# Minibinder variants against a phosphotransferase system IIA domain

The target is the phosphotransferase system mannitol/fructose-specific IIA domain (Ntr-type) from Betaproteobacteria.

Target sequence: MSLIAELLPPSNVVIDLDASSKKRVFEQAGLLFENNHGIAHSVVFDSLFSRERLGSTGLGQGIAIPHGRIKGLKDAAGAFLRLATPVQFDAPDGRPVNMLFVLLVPEQANERHLQLLSELAQMFSDRDFRERLLDAPDAATIHSLFASWGPHATDERRAAV

Starting binder sequence: SVLTPEERRRLVKIEKRRFRALIRATKRLIRSTPDTKNGRALMKQLRKIIKRLKYDKKYATDPEDAREIIGILGFPVKILYKDYLN

Backbone model:
Amino acid sequence: MSLIAELLPPSNVVIDLDASSKKRVFEQAGLLFENNHGIAHSVVFDSLFSRERLGSTGLGQGIAIPHGRIKGLKDAAGAFLRLATPVQFDAPDGRPVNMLFVLLVPEQANERHLQLLSELAQMFSDRDFRERLLDAPDAATIHSLFASWGPHATDERRAAV
Amino acid sequence: SVLTPEERRRLVKIEKRRFRALIRATKRLIRSTPDTKNGRALMKQLRKIIKRLKYDKKYATDPEDAREIIGILGFPVKILYKDYLN
């Protein structure tokens, strides 16, 4: 099971999120974390937006990994959002974003912060994983995809060829 | 358009050169990273990305897939470094 699945409760997986802009996506993420984790939605929004102003967190291929540090947060928390309509995100490939993994980390978690971002990038570099997330029929299937993704690059991909 | 097997092989070789270039750039970033607690944490993750890039280069068979991998893994190098500096 991936490190990412451990911080992604099924209730934080959203399909067909109706948001028409980057700001609206961050507002909806803030509400989700407030409803599910008790973190004030304005605190979440401000953290995500402040980090985004330093440079887009779009990875390319329709993926973004918005992230930020939250004062007082004890453990990292994640959310996966699949958008009903792709949104412009200033991604490096110029493509709009249709799937996001939002990552919130404690202020004192520098090593874990970098580890989680590195893991997310590696998961999303897998075309098959991206396609399965996009085609998944429900949140439970999406959560299972995160839980079953193997970080070991040599055995599973080589065997599949 | 549909590629012939020979055209596909040639394009994959181009992408393998791009993989090598990204690996070299990432190694240069590691060499320039201060040997501090936070710098070692960054270097650890960049070394993992290099290992993944080497694997993906070795087993690359589709040039478009290779290009996507290079793009996605190359951009996190910038994200990780910016977050390390923050």

All structures and changes in binding described here are computed predictions, not measurements.

## Helices 2 and 3 across the target surface

L73Q, in binder helix 3, lowers predicted affinity relative to the parent sequence, meaning the best design so far. Leucine lies against target A121, Q122 and S125, whereas glutamine only hydrogen bonds to S125, and binder R52 loses its own bond to that serine. The new polar contact seems a poor exchange for nonpolar packing, and L73 stays.

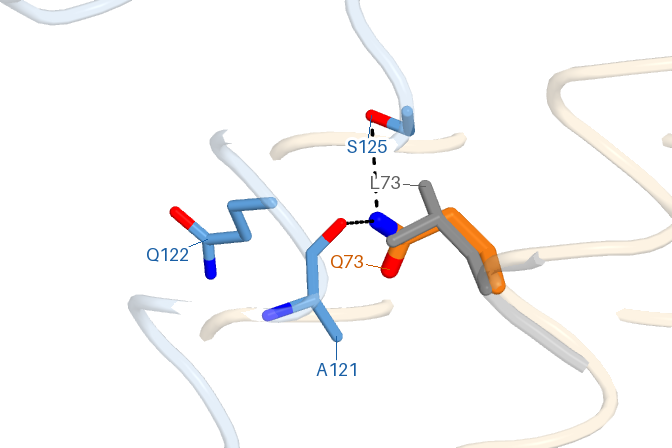
Binder L73Q beside target A121, Q122 and S125, with the old side chain gray, the new one orange and target residues blue. These views use one predicted model apiece and draw its polar contacts as dashes; the text goes by what most predictions agree on, which may be fewer bonds.

Together, L42W and R52T in helix 2 and D83M in helix 3 are strongly disfavored by the calculation. In the parent sequence, L42 grazes target L114, R52 hydrogen bonds to target S125 and the Q122 backbone, and D83 forms a salt bridge with target R51 and a hydrogen bond with H67. Methionine cannot replace that charge pair, but the variant has no reliable modelled placement, and no single substitution can be blamed.

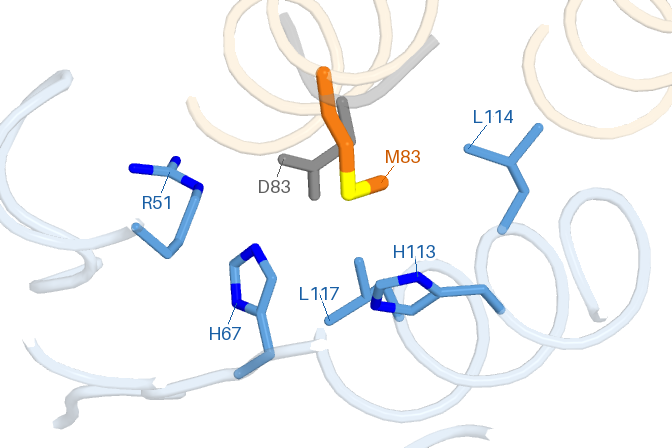
Binder D83M with target R51, H67, H113, L114 and L117.

With N38T in helix 2 and E68L and I79L in helix 3, predicted affinity falls sharply. Binder residue 38 leaves target N110. Binder L68 trades the glutamate's salt bridges to target R127 and R130 for added packing on L59 and G60, while binder L79 settles against target L117. The whole binder shifts, and its D62 loses a salt bridge to target R127, so the cost may be spread across the interface.

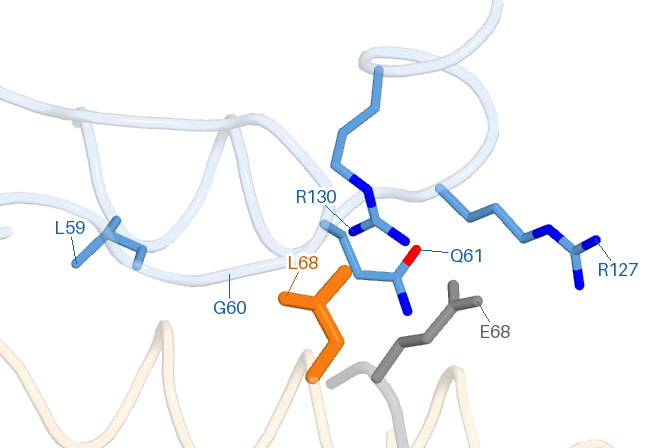
Binder E68L with target L59, G60, Q61, R127 and R130.

A variant combining R52K and Y59E in helix 2 with I72Q in helix 3 has much lower predicted affinity. Originally, binder R52 bonds to target Q122 and S125, binder Y59 to target R158, and binder I72 nestles among target L59, Q61, F124, S125 and R130. A polar amide may suit that partly hydrophobic site badly, although the substitutions are not separated and the new complex is too uncertain to interpret.

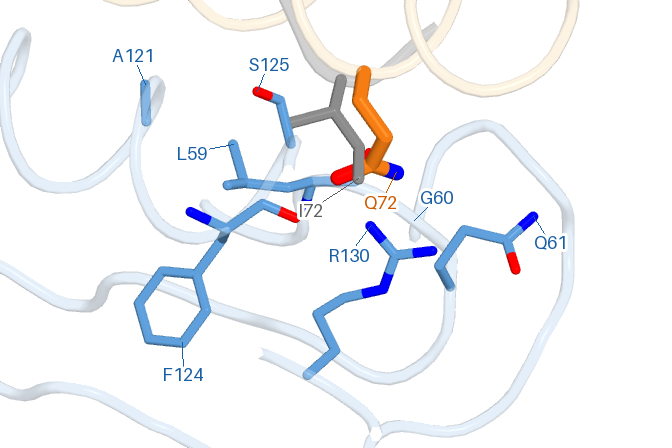
Binder I72Q with target L59, Q61, F124, S125 and R130.

## Helix 2 near target L114

Q45R alone makes predicted affinity fall steeply. The binder's glutamine rests on target L114, Q115 and S118 and hydrogen bonds to the serine. With arginine, no dependable binding arrangement emerges. Its positively charged tip may be hard to accommodate against this target helix.

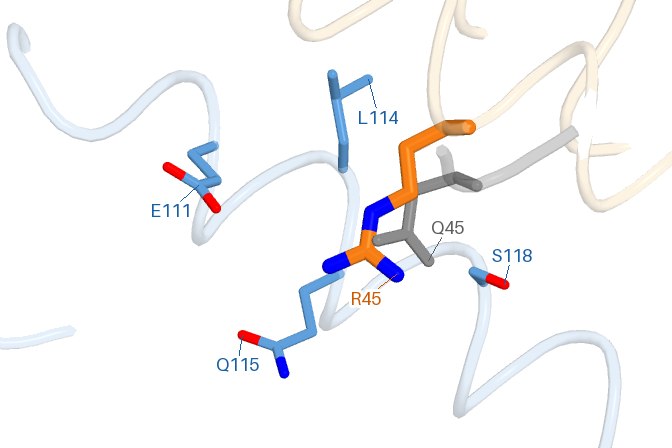
Binder Q45R with target E111, L114, Q115 and S118.

L42E is heavily disfavored by the calculation. The leucine only brushes target L114, and the variant cannot be placed with confidence, so direct contacts do not explain the loss. One possibility is that leucine supports the packing of the binder's own helices, a role that charged glutamate or the earlier bulky tryptophan would fill poorly.

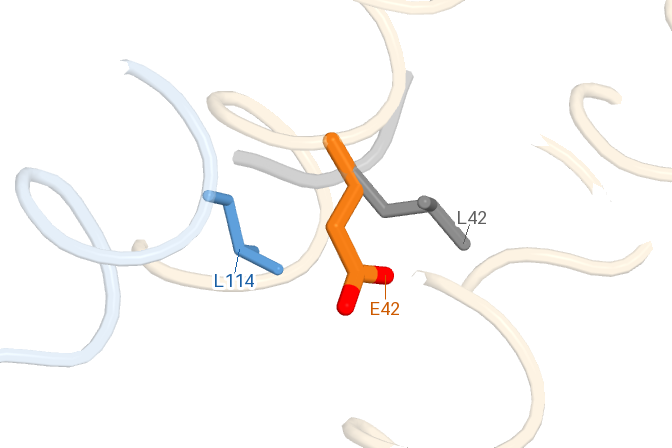
Binder L42E with target L114.

## Helix 3 near target R127 and along the interface

Predicted affinity is far lower with E64H, D65T and I79V, all in helix 3. Binder residue 64 stays at the fringe of target R127, and binder T65 gains a hydrogen bond to that arginine. The shorter V79 gives up glancing contacts with target T57 and L59, and binder L73 comes away from target A121. Removing two negative charges near an arginine could contribute, as could the thinner packing.

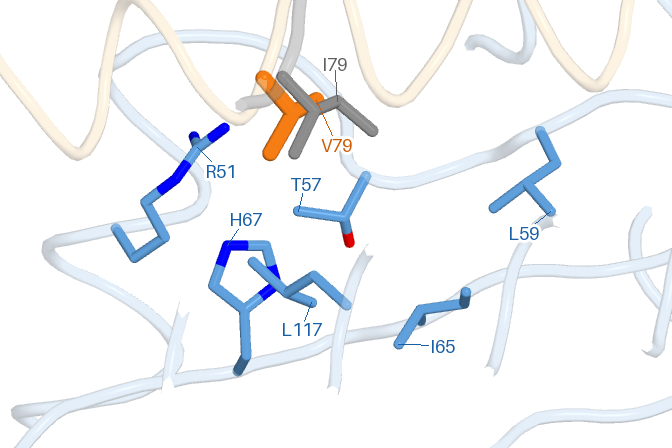
Binder I79V with target R51, T57, L59, I65, H67 and L117.

On its own, E64I brings a large fall in predicted affinity. Glutamate makes only marginal contact with target R127, and isoleucine makes no lasting contact at all, which hardly accounts for the effect. Longer-range attraction to the arginine may matter, or glutamate may better suit an exposed position near the start of a helix.

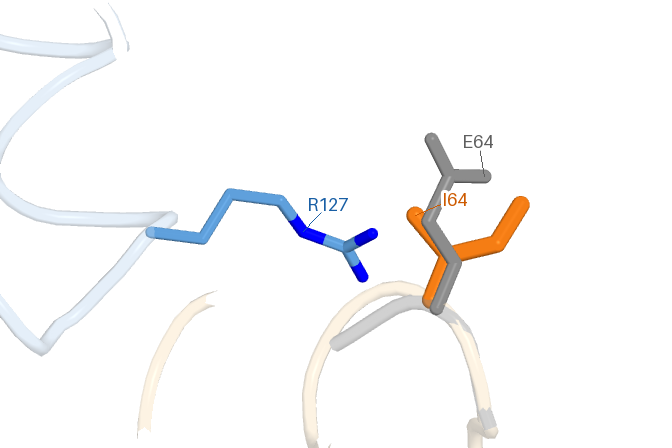
Binder E64I with target R127.

The calculation strongly disfavors Y55Q in helix 2 combined with E68Q and L80V in helix 3. Binder residue 55 loses its packing and backbone hydrogen bond at target T154. Binder Q68 hydrogen bonds to target Q61 but lacks the salt bridges to R127 and R130, and binder V80 reaches target L114 but no longer L117. Several areas of contact shrink at once, so their shares of the loss are unknown.

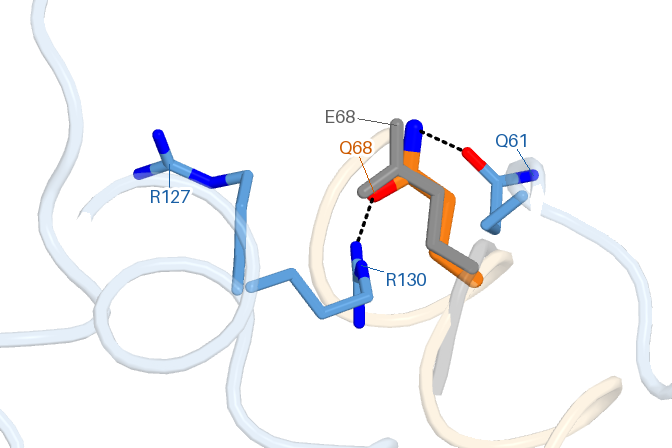
Binder E68Q with target Q61, R127 and R130.

## Helix 2 near target S118

For I49Q, predicted affinity is much lower. Isoleucine sits at the edge of target S118, and glutamine only skims S118 and Q122. The clearer changes are nearby: binder Q45 loses contact with target S118 and binder R52 loses its bond to target S125, although binder K44 gains a salt bridge to target E111. Isoleucine may therefore help seat this stretch of helix despite making little contact itself.

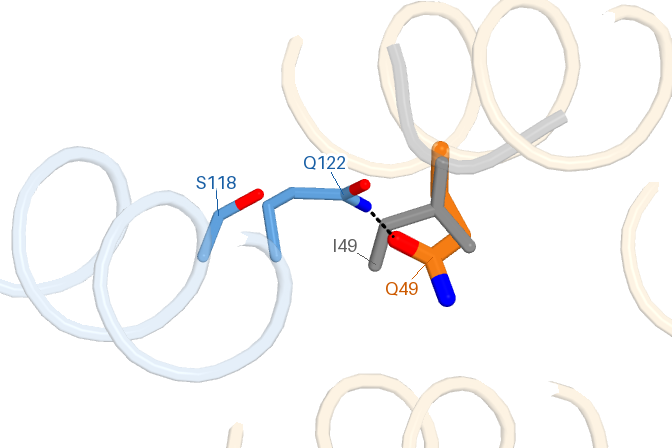
Binder I49Q with target S118 and Q122.

## Helix 3 along target R51 to L59

With K82I, near the end of helix 3, predicted affinity rises. Lysine lies against target L54 and hydrogen bonds to its backbone. Isoleucine gives up that bond and packs against both target R51 and L54. Binder F75, I79 and D83 also gain packing on target S56, T57 and H67, respectively, suggesting that a compact nonpolar side chain lets the helix sit more snugly. This variant becomes the parent sequence.

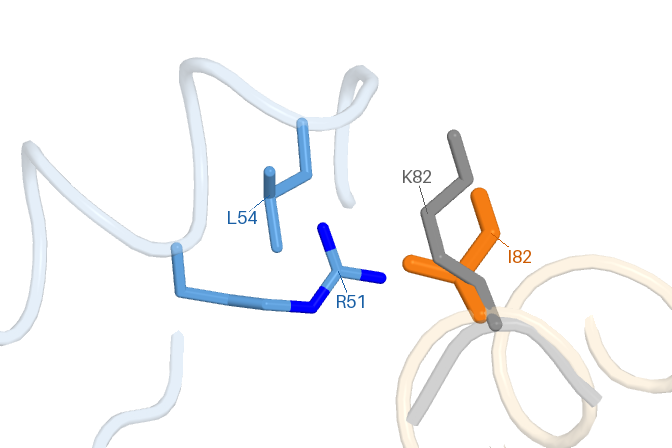
Binder K82I with target R51 and L54.

Adding I69K, F75N and P76G in helix 3 gives higher predicted affinity. Binder K69 rests on target S125, which isoleucine scarcely reached. Binder N75 loses the ring's contacts with target S56 and G58, keeps L59 and P92, and adds a hydrogen bond to the L59 backbone. Binder G76 retains little of proline's packing on target L59 and A121, yet binder L80 and D83 gain contact with target S118 and L117, respectively.

An amide is a good partner for exposed loop backbone, and removing a mid-helix proline may relieve strain, but neither effect is isolated. All three substitutions join K82I in the parent sequence.

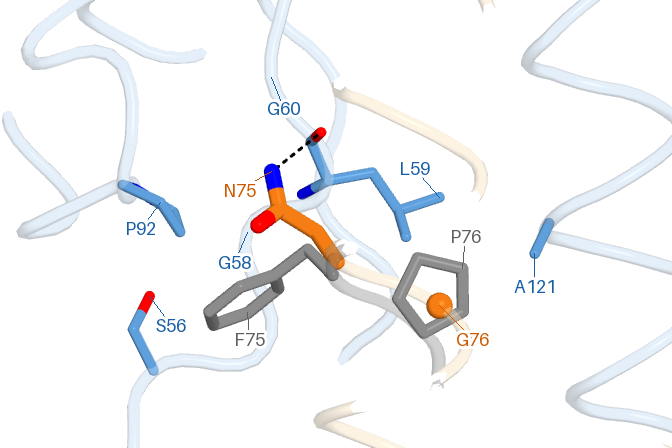
Binder F75N and P76G with target S56, G58, L59, G60, P92 and A121.

## Contacts with the target's C-terminal helices and tail

Y59H, in helix 2, leaves predicted affinity about the same. In the current parent sequence the tyrosine has no persistent target contact, whereas histidine packs against target R158 and hydrogen bonds to it. That arginine lies near the end of the chain, where mobility and exposure to water may make such a bond worth little. Y59 is retained.

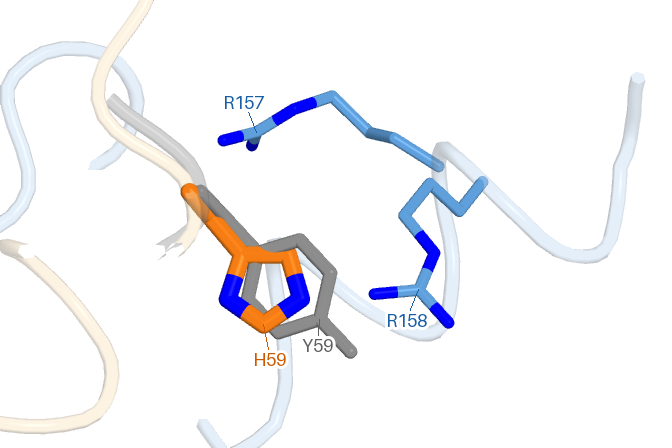
Binder Y59H with target R157 and R158.

L73M is neither favored nor disfavored by the calculation. Leucine now contacts target Q122 and S125, and the longer methionine also reaches A121. Considered alongside L73Q, this suggests that nonpolar character matters more here than exact shape. The parent sequence keeps leucine.

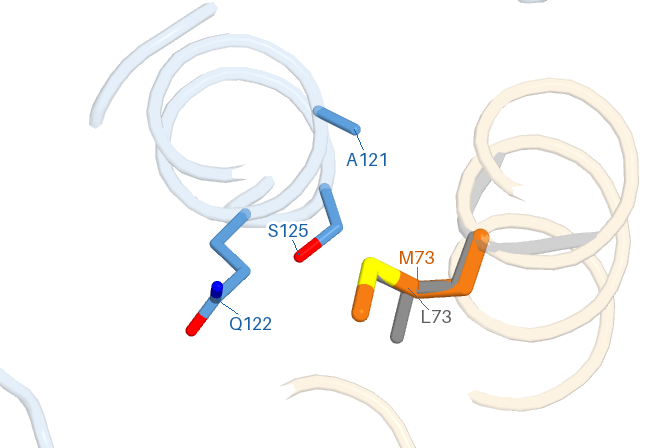
Binder L73M with target A121, Q122 and S125.

Predicted affinity is essentially unchanged by Q45Y, R52M and E68D together. Binder Y45 keeps the packing on target L114, Q115 and S118, adds E111, and hydrogen bonds to E111 in place of S118, so size alone is unlikely to explain the Q45R result. Binder M52 lies against target Q122 and P151 without the arginine's hydrogen bonds. The shorter binder D68 bonds to target Q61 but loses the salt bridges to R127 and R130. Gains and losses may cancel, and none of these substitutions is carried forward.

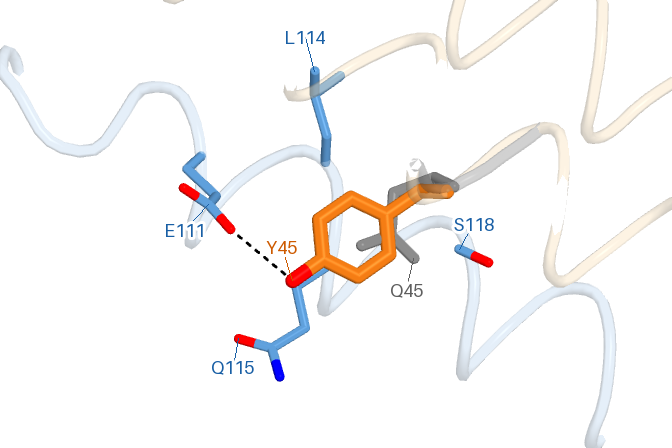
Binder Q45Y with target E111, L114, Q115 and S118.

Combining D35N in a binder loop with E68Q and G76V in helix 3 holds predicted affinity roughly level. Binder residue 35 has no stable target contact in either form. Binder Q68 replaces its salt bridges with hydrogen bonds to target Q61 and R130, so a charge here appears dispensable in this setting. Binder V76 fills space against target L59 and A121, while binder L80 and D83 lose their respective contacts with target S118 and L117, possibly an even trade. The parent sequence stays as it is.

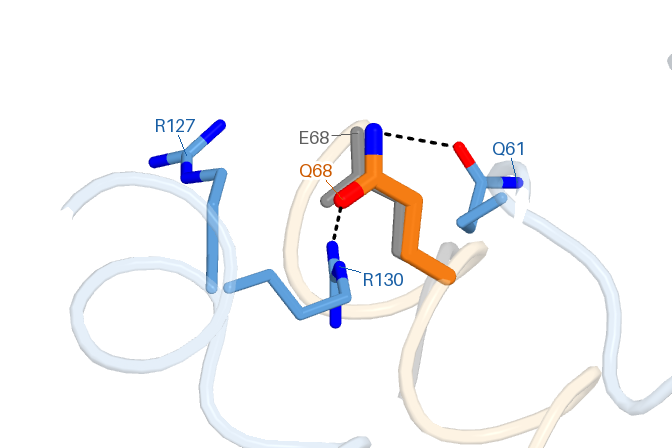
Binder E68Q with target Q61, R127 and R130.

## The whole interface

The best design overall carries I69K, F75N, P76G and K82I. Its predicted affinity is much higher than that of the starting sequence, and its interface is modelled with confidence.

Final binder sequence: SVLTPEERRRLVKIEKRRFRALIRATKRLIRSTPDTKNGRALMKQLRKIIKRLKYDKKYATDPEDAREKIGILGNGVKILYIDYLN

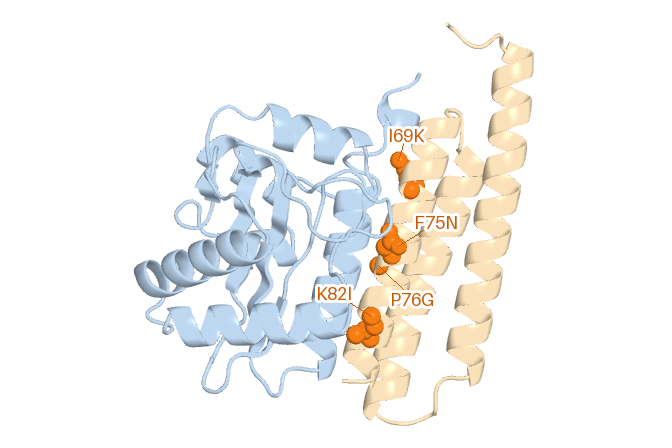
The final complex, with the target pale blue, the binder pale orange and side chains that differ from the start as orange spheres.

The predictions favor a binder whose helix 3 presents a row of nonpolar side chains: I72 against target L59 and F124, leucine or methionine at 73 against target Q122 and S125, I79 against target T57 and I65, L80 against target L114 and L117, and I82 against target R51 and L54. Single substitutions support this preference at binder positions 73 and 82, while the others rest on contacts and combined variants. Binder K69, N75 and G76 are favored as a set, with the asparagine bonding to the target's loop backbone. Valine is also tolerated at binder position 76 in one combination.

Polar contacts border this row. Binder D83 pairs with target R51 and hydrogen bonds to H67 and H113, while binder D62, D65 and E68 face the basic patch at target R127 and R130. On helix 2, K44 pairs with target E111, Q45 bonds to target S118, and R52 bonds to target Q122 and S125. Binder positions 45, 52 and 68 accept some alternatives in combinations that provide replacement contacts.

The calculation disfavors arginine at binder position 45 and glutamine at 49 or 73, as well as L42E and E64I. Binder L42, I49 and E64 make very little contact with the target, yet these replacements carry large predicted costs, so sparse contact does not mean that a position is free to change.